# Editing a minibinder against a phosphopantetheine-binding protein

The target is a phosphopantetheine-binding protein from Streptomycetaceae.

Target sequence: MDATPSSTPDPTAPGADGGPAGSREETLCALFAEVLGVPHVGPHDDFFALGGHSLSAIRLLVRIRGVLGAEPPIKDVFEHPTPAALARRLGAEAGEGDRRAALTPMARPERPCGM

Starting binder sequence: SKEALKELVIYVIQQEQEILADHVDPGAREELEKIIEEIIKEIESGGGSYKDVLRKLARKLKKLLEKHVKNPEIAKRYLLAFANFVRAVEEEEN

Folding the sequences together gives this model.
Amino acid sequence: MDATPSSTPDPTAPGADGGPAGSREETLCALFAEVLGVPHVGPHDDFFALGGHSLSAIRLLVRIRGVLGAEPPIKDVFEHPTPAALARRLGAEAGEGDRRAALTPMARPERPCGM
Amino acid sequence: SKEALKELVIYVIQQEQEILADHVDPGAREELEKIIEEIIKEIESGGGSYKDVLRKLARKLKKLLEKHVKNPEIAKRYLLAFANFVRAVEEEEN
Repeated sequence: MDATPSSTPDPTAPGADGGPAGSREETLCALFAEVLGVPHVGPHDDFFALGGHSLSAIRLLVRIRGVLGAEPPIKDVFEHPTPAALARRLGAEAGEGDRRAALTPMARPERPCGM
Repeated sequence: SKEALKELVIYVIQQEQEILADHVDPGAREELEKIIEEIIKEIESGGGSYKDVLRKLARKLKKLLEKHVKNPEIAKRYLLAFANFVRAVEEEEN
């Protein structure tokens, strides 16, 4: 009987592997946990099932603006209440706009064309 | 503080009205507005417990949403969020 554990420490293993949506997802998990006052939030944990309400959702929006630079309306939290779904919502809006204007190397335009 | 809680409760209720207005039939929007107005008047009068008034709002919203909501899952989520808020208000009042 071998004791080779496949239960290596539960890493935050998927750290940088997720791409942009996965990175937003991990950030939102941390922000959900911070706002709700709980130690951990998984990507499919529902903000409101964990005790969230409109006021904590407003606090979440403030944190999202400060950390991710996005300003989603409060209804997005209600319609996409998990970190995974909200990250996908934020990425879809940013990606749609970014794809048209920012997928070119001007996603962070150092020099806008008109200047 | 009790004045801060009152302002917070009114603010949350007004946000619920704005969020829900897009998820009910247009004909139900006027009914929603009247429900919210009556509840805010009860809160401003200061005569009762905020939790009892908010529970009344939750019942009225549930009836409205069961008849007029476009997406039942969204309605359930809003009611859950509201129940969480009522619990938080109850703890602040005690």

Every structure and binding effect described here is predicted by computation, not measured at the bench.

## Helices 4 and 1 against the target

Of the starting design and the F85V candidate, the better predicted binder is the starting design, which stays the working design. Phe85, on binder helix 4, rests against the target's His53. Valine may be too short to replace that ring, though the candidate's placement is too uncertain to tell.

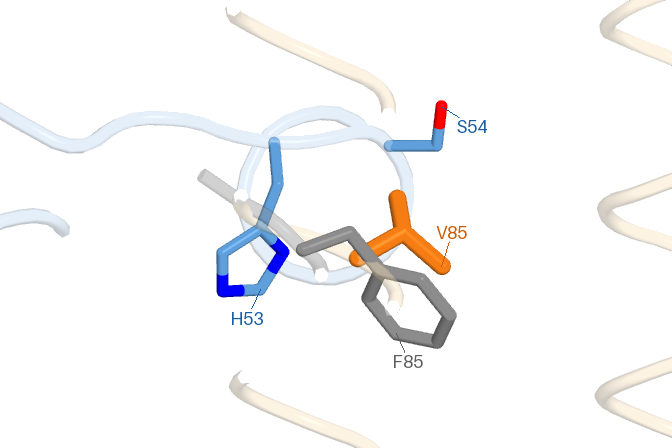
F85V, with the old side chain in gray, the new one in orange, and the target's His53 and Ser54 in blue. Dashes in these pictures mark polar contacts in a single prediction; a bond that most other predictions lack is treated as absent in the text.

Owing to H23Y, the modelled complex strengthens, and this candidate becomes the working design. His23, on binder helix 1, only grazes the target's Glu79, whereas Tyr23 hydrogen-bonds to it. Tyrosine's longer reach probably brings a donor within range of the carboxylate.

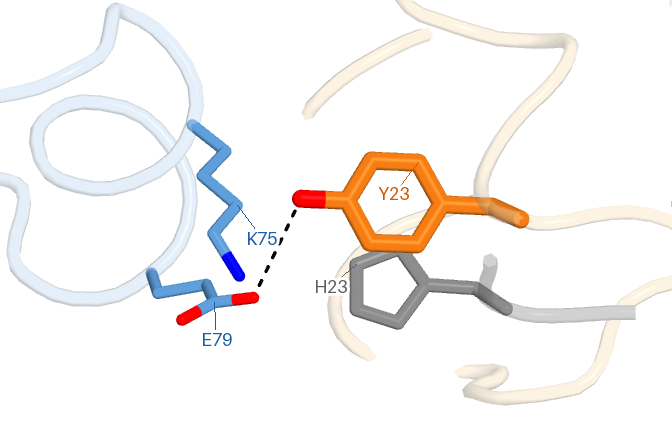
H23Y beside the target's Lys75 and Glu79.

Introduced into the binder, R77S lowers the predicted affinity and is dropped. Arg77, on helix 4, forms a salt bridge with the target's Asp46, lies against its Phe48, Phe78 and Pro81, and hydrogen-bonds to its Phe78 backbone. Serine keeps all but the Asp46 and Pro81 contacts, whose loss may explain the decline. Elsewhere, binder Val12 gains contact with target Leu55, while binder Phe85 leaves target His53.

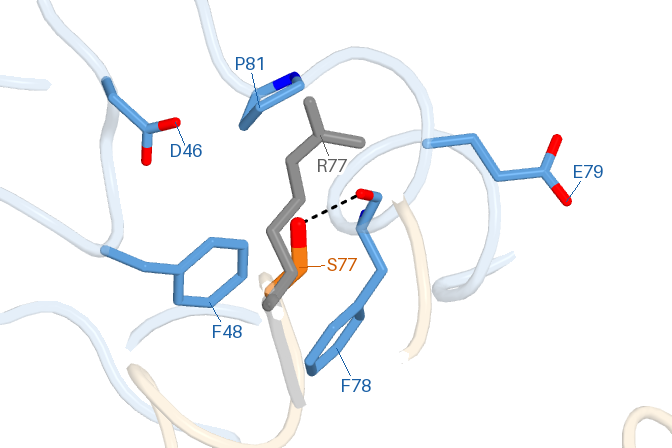
R77S among the target's Asp46, Phe48, Phe78 and Pro81.

By the model's reckoning, L8T+E16L+A81S+F85H is a far weaker binder than the working design, and is discarded. Before the edits, binder Leu8 meets target Leu55, Glu16 hydrogen-bonds to target Ser54, Ala81 sits against target Phe48 and Phe78, and Phe85 touches target His53. Three nonpolar side chains become more polar and a hydrogen-bonding group disappears. No reliable complex emerges, and no single edit can be blamed.

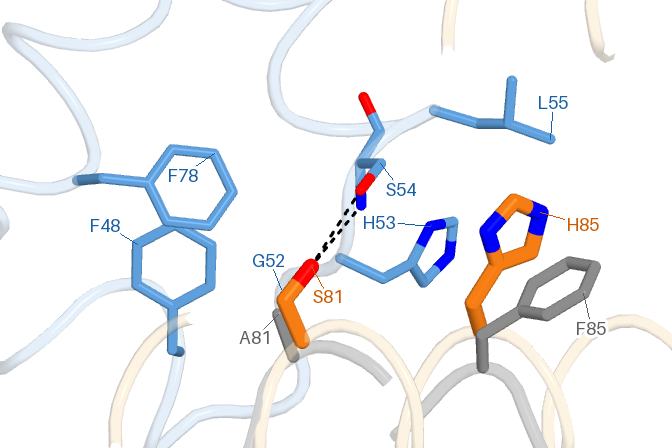
A81S and F85H near the target's Phe48, His53, Leu55 and Phe78.

Carrying V12A+Y78P, the binder forms a far weaker predicted interaction, so neither edit is kept. In the working design, Val12 brushes the target's Leu55 and Tyr78 leans on the target's Phe78; the new contacts are uncertain. Proline removes a ring and tends to break helices, making it a suspect in helix 4, but it is not tested alone.

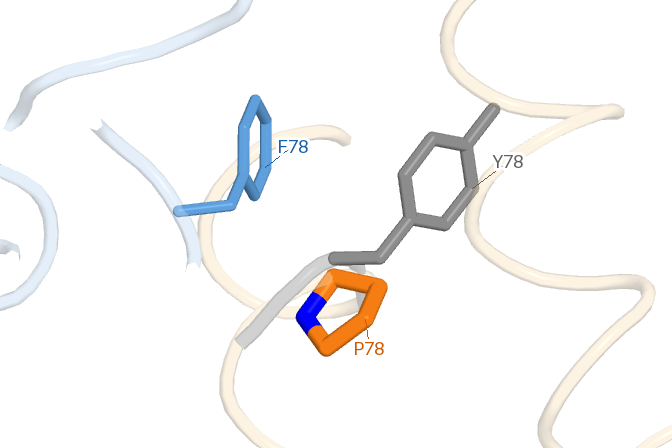
The binder's Y78P edit beside the target's Phe78.

## The patch around the target's Ile74 and Phe78

Swapped into the working design, I19L leaves predicted binding about the same and is not adopted. Ile19, on helix 1, nestles against the target's Ile74 and Phe78. Leucine keeps both and also reaches the target's Lys75, suggesting that either aliphatic shape suits this nonpolar patch.

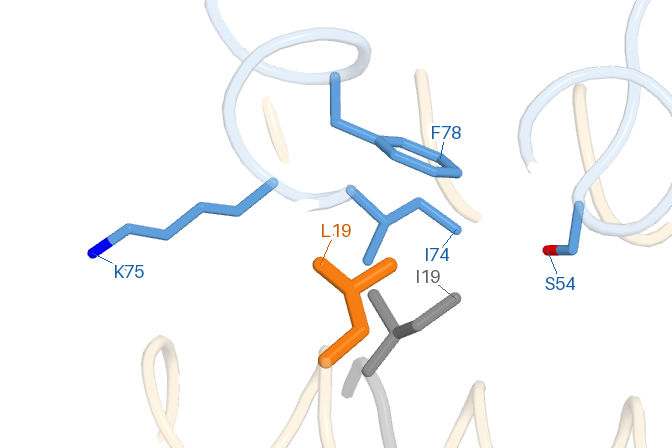
I19L with the target's Ile74, Lys75 and Phe78.

Between the working design and the I19Y candidate, the working design is expected to bind better, so Ile19 stays. Tyrosine retains the target's Phe78 but trades its Ile74 for Lys75. Since leucine reaches Lys75 without penalty, the likelier problem is losing Ile74 or accommodating a larger, more polar side chain.

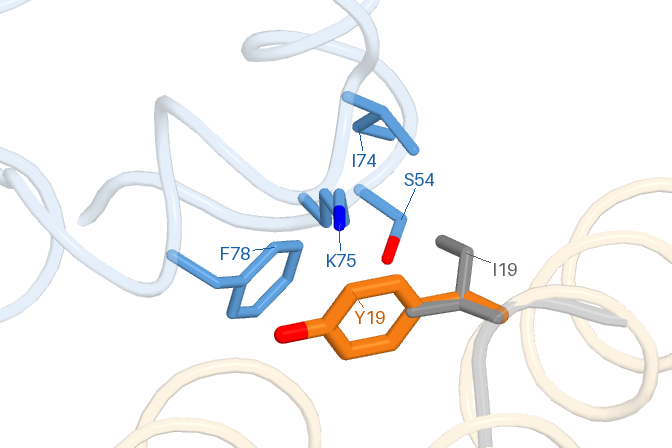
I19Y with the target's Ile74, Lys75 and Phe78.

## The target's glycine loop and the adjoining helix

With N84Q, the computed complex weakens sharply, and the edit is rejected. Asn84, on binder helix 4, hydrogen-bonds to the backbone of the target's Phe48 and Gly52 and fits against its Gly51 and His53. Glutamine offers the same amide one carbon farther out, yet yields no dependable binding arrangement. Backbone partners have little freedom to adjust, so exact reach probably matters.

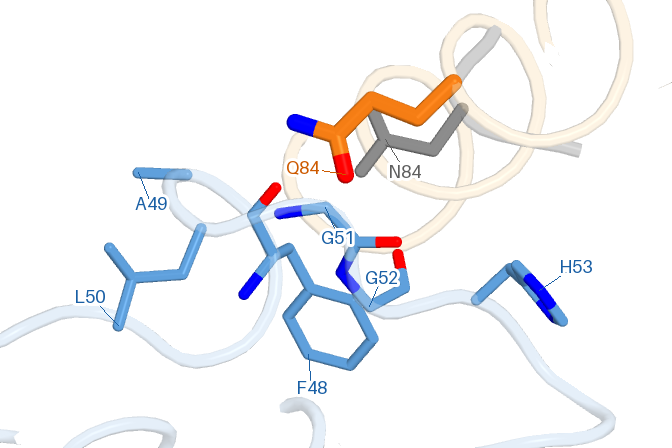
N84Q laid onto the earlier design's pose, with the target's Phe48 through His53.

Placed in helix 1, E16K severely compromises the predicted affinity and is set aside. Binder Glu16 hydrogen-bonds to the target's Ser54, while the lysine candidate cannot be positioned with confidence. Lysine reverses the charge and cannot accept a hydrogen bond from a hydroxyl, either of which could matter.

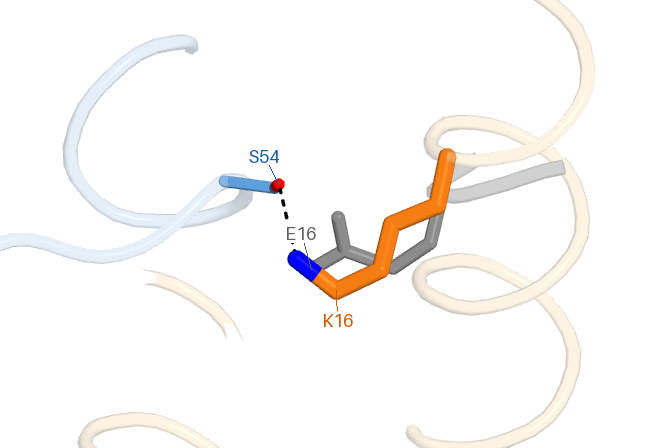
E16K beside the target's Ser54.

The model rates V12G a stronger binder than the working design, and the edit is carried forward. Val12 only skims the target's Leu55, and Gly12 makes similarly faint contact with its Ser54 and Leu55. The gains appear nearby: binder Tyr11 and Phe85 now meet target Leu55, and binder Gln15 meets target Ile58. Glycine usually destabilizes a helix, but here removing a side chain may let its neighbours settle closer.

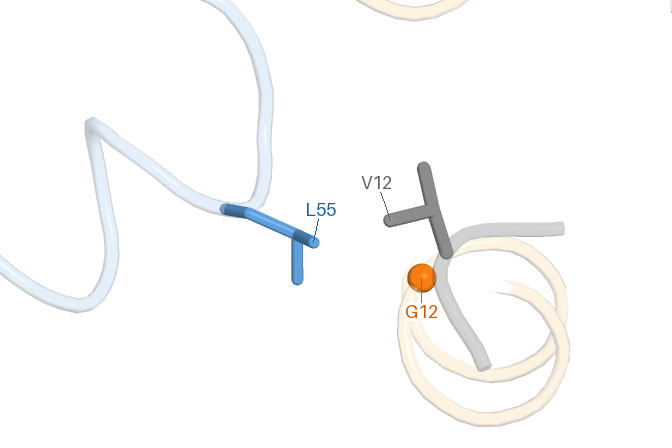
V12G beside the target's Leu55.

## Charged residues and the helix 1 face

Bearing R77M, the binder is predicted to interact far more weakly than the working design, which keeps Arg77. Methionine is long and flexible, but its side chain cannot reproduce arginine's salt bridge to the target's Asp46 or donate a hydrogen bond. Lost polarity is a plausible cause, although there is no trustworthy structure to confirm it.

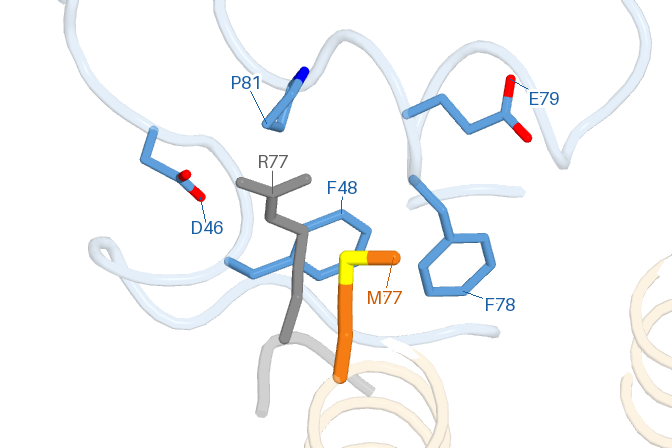
R77M among the target's Asp46, Phe48, Phe78 and Pro81.

Made in the working design, D22E has little effect on computed binding and is not kept. Both acids at this helix 1 position make only glancing contact with the target's Lys75, so the extra length buys no salt bridge. Binder Tyr23 also loses its close packing with target Glu79, at no evident cost.

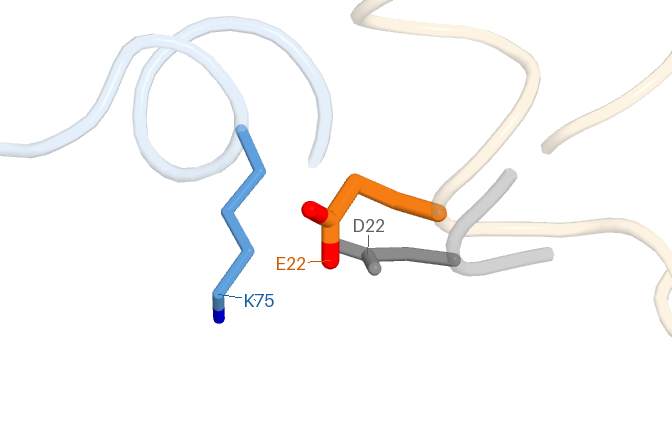
D22E beside the target's Lys75.

Of the working design and Y11F+N84H, the better predicted binder by far is the working design, which stands. Its Tyr11 covers the target's Leu55 and Ile58, and its Asn84 bonds to the target's backbone; the candidate's contacts are unresolved. Phenylalanine preserves the ring at 11, whereas histidine reshapes the hydrogen-bonding group at 84. The N84Q result points suspicion at histidine without clearing Y11F.

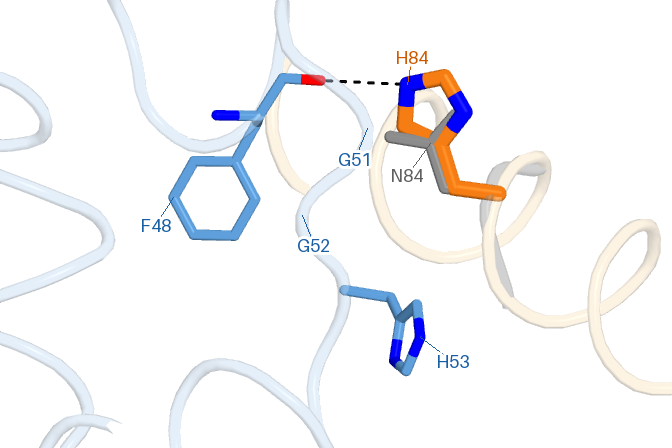
N84H with the target's Phe48, Gly51, Gly52 and His53.

Owing to G12S+Q15Y, the modelled complex weakens, and both edits are dropped. Binder Tyr15 keeps glutamine's contact with target Ile58 and adds target Ile74, while Ser12 grazes target Leu55 but no longer Ser54. Meanwhile, binder Tyr11 loses its packing against target Ile58, as does Tyr23 against target Glu79. Added bulk at either position may disturb how helix 1 sits.

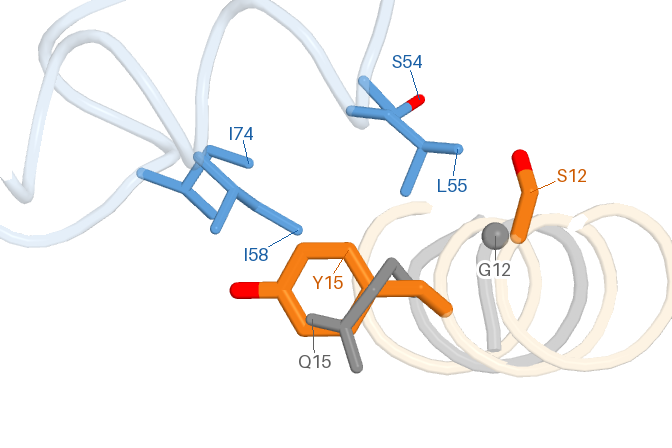
G12S and Q15Y with the target's Ser54, Leu55, Ile58 and Ile74.

Introduced into the binder, Y23D roughly conserves the predicted affinity, and Tyr23 stays. Tyrosine touches and hydrogen-bonds to the target's Glu79; aspartate instead forms a salt bridge with the target's Lys75. With opposite charges within reach, one polar partnership can apparently replace the other.

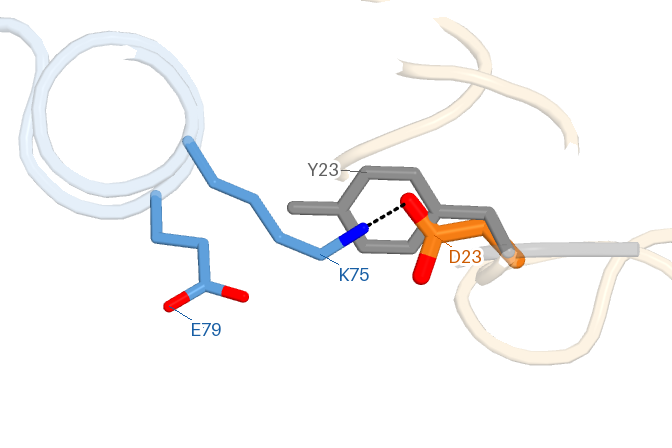
Y23D with the target's Lys75 and Glu79.

By the model's estimate, R77W binds far more weakly than the working design, and it is rejected. Where tryptophan would sit is unclear. Its rigid, uncharged ring may crowd the target's Phe48, Phe78 and Pro81 while offering nothing to its Asp46. Small, polar serine costs less here than either large hydrophobic replacement, though it is tested in an earlier design.

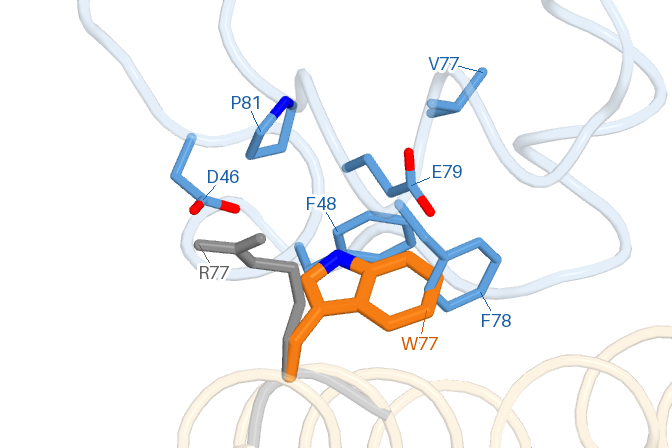
R77W laid onto the earlier design's pose, near the target's Asp46, Phe48, Phe78 and Pro81.

## Around the target's Ser54 and Phe78

Carrying Q15V, the binder forms a stronger predicted interaction and becomes the working design. Gln15 lies against the target's Ile58, and Val15 holds that contact while adding the target's Ser54. A compact, nonpolar side chain plausibly suits the isoleucine better than a flexible amide does.

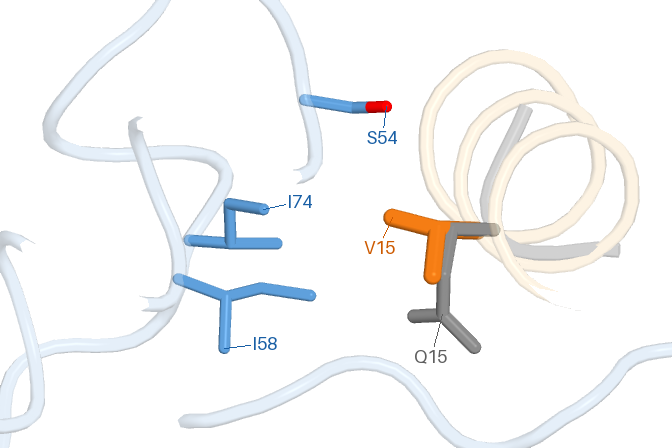
Q15V, with the old binder laid onto the new pose, near the target's Ser54, Ile58 and Ile74.

Swapped into the working design, E16D+G48E boosts computed binding, and both edits are kept. Binder Asp16 preserves the hydrogen bond to target Ser54 with a shorter side chain, while Val15 loses its contact with that serine. Binder position 48 lies in a loop and has no steady target contact before or after. The contacts do not explain the gain or show which edit supplies it.

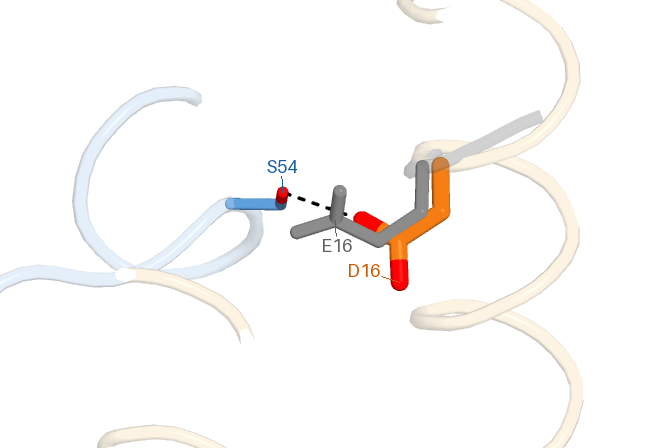
E16D, with the old binder laid onto the new pose, beside the target's Ser54.

Between the working design and Q14R+L64F+Y78F+E92A, the better predicted binder is the candidate, so all four edits are adopted. Binder positions 14, 64 and 92, on helices 1, 3 and 4, make no lasting target contact in either design. Binder Tyr78 rests on the target's Phe78, which the replacement phenylalanine only brushes. These contacts offer no explanation, and the credit belongs to the group.

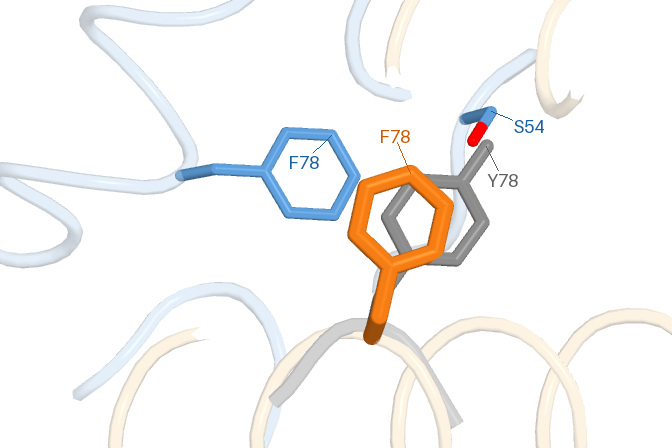
The binder's Y78F edit near the target's Ser54 and Phe78.

## The whole interface

The best design overall carries V12G+Q14R+Q15V+E16D+H23Y+G48E+L64F+Y78F+E92A. It is predicted to bind far better than the start, with a confidently modelled interface.

Final binder sequence: SKEALKELVIYGIRVDQEILADYVDPGAREELEKIIEEIIKEIESGGESYKDVLRKLARKLKKFLEKHVKNPEIAKRFLLAFANFVRAVEEAEN

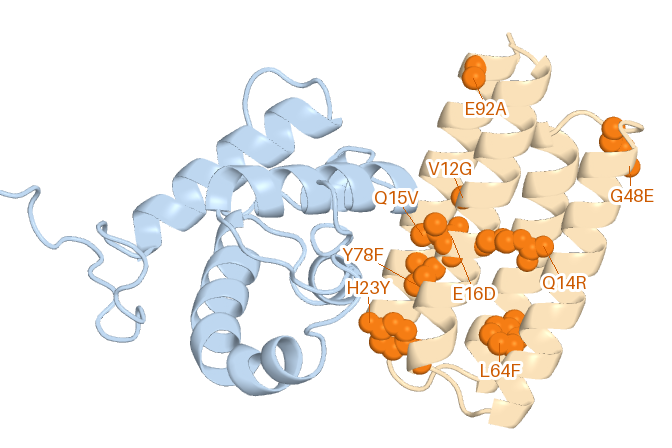
The final complex, with the target pale blue, the binder pale orange, and side chains that differ from the start as orange spheres.

On binder helix 4, the predictions favor Asn84 for bonding to the target's backbone and Arg77 against the target's Phe48, Phe78 and Pro81. Arginine's salt bridge to target Asp46 is absent from the final complex, so its value probably extends beyond that pairing. Nonpolar binder residues complete this face: Ile74 meets target Glu79, Leu80 and Ala81 meet target Phe48, and Phe85 covers target His53 and Leu55.

On helix 1, they favor a largely nonpolar surface of Leu8, Tyr11 and Val15 over the target's Leu55 and Ile58, with glycine at 12. They also favor an acid at 16 for target Ser54, isoleucine or leucine at 19 for target Ile74 and Phe78, and a polar partner at 23 for target Glu79 or Lys75.

In the binder, the predictions argue against replacing Arg77, especially with a large hydrophobic residue, lengthening Asn84, shrinking Phe85 to valine, or placing lysine at 16 or tyrosine at 19. Proline within helix 4, polar replacements on the nonpolar face and extra bulk at 12 and 15 also look unfavorable, though that evidence comes largely from combined edits.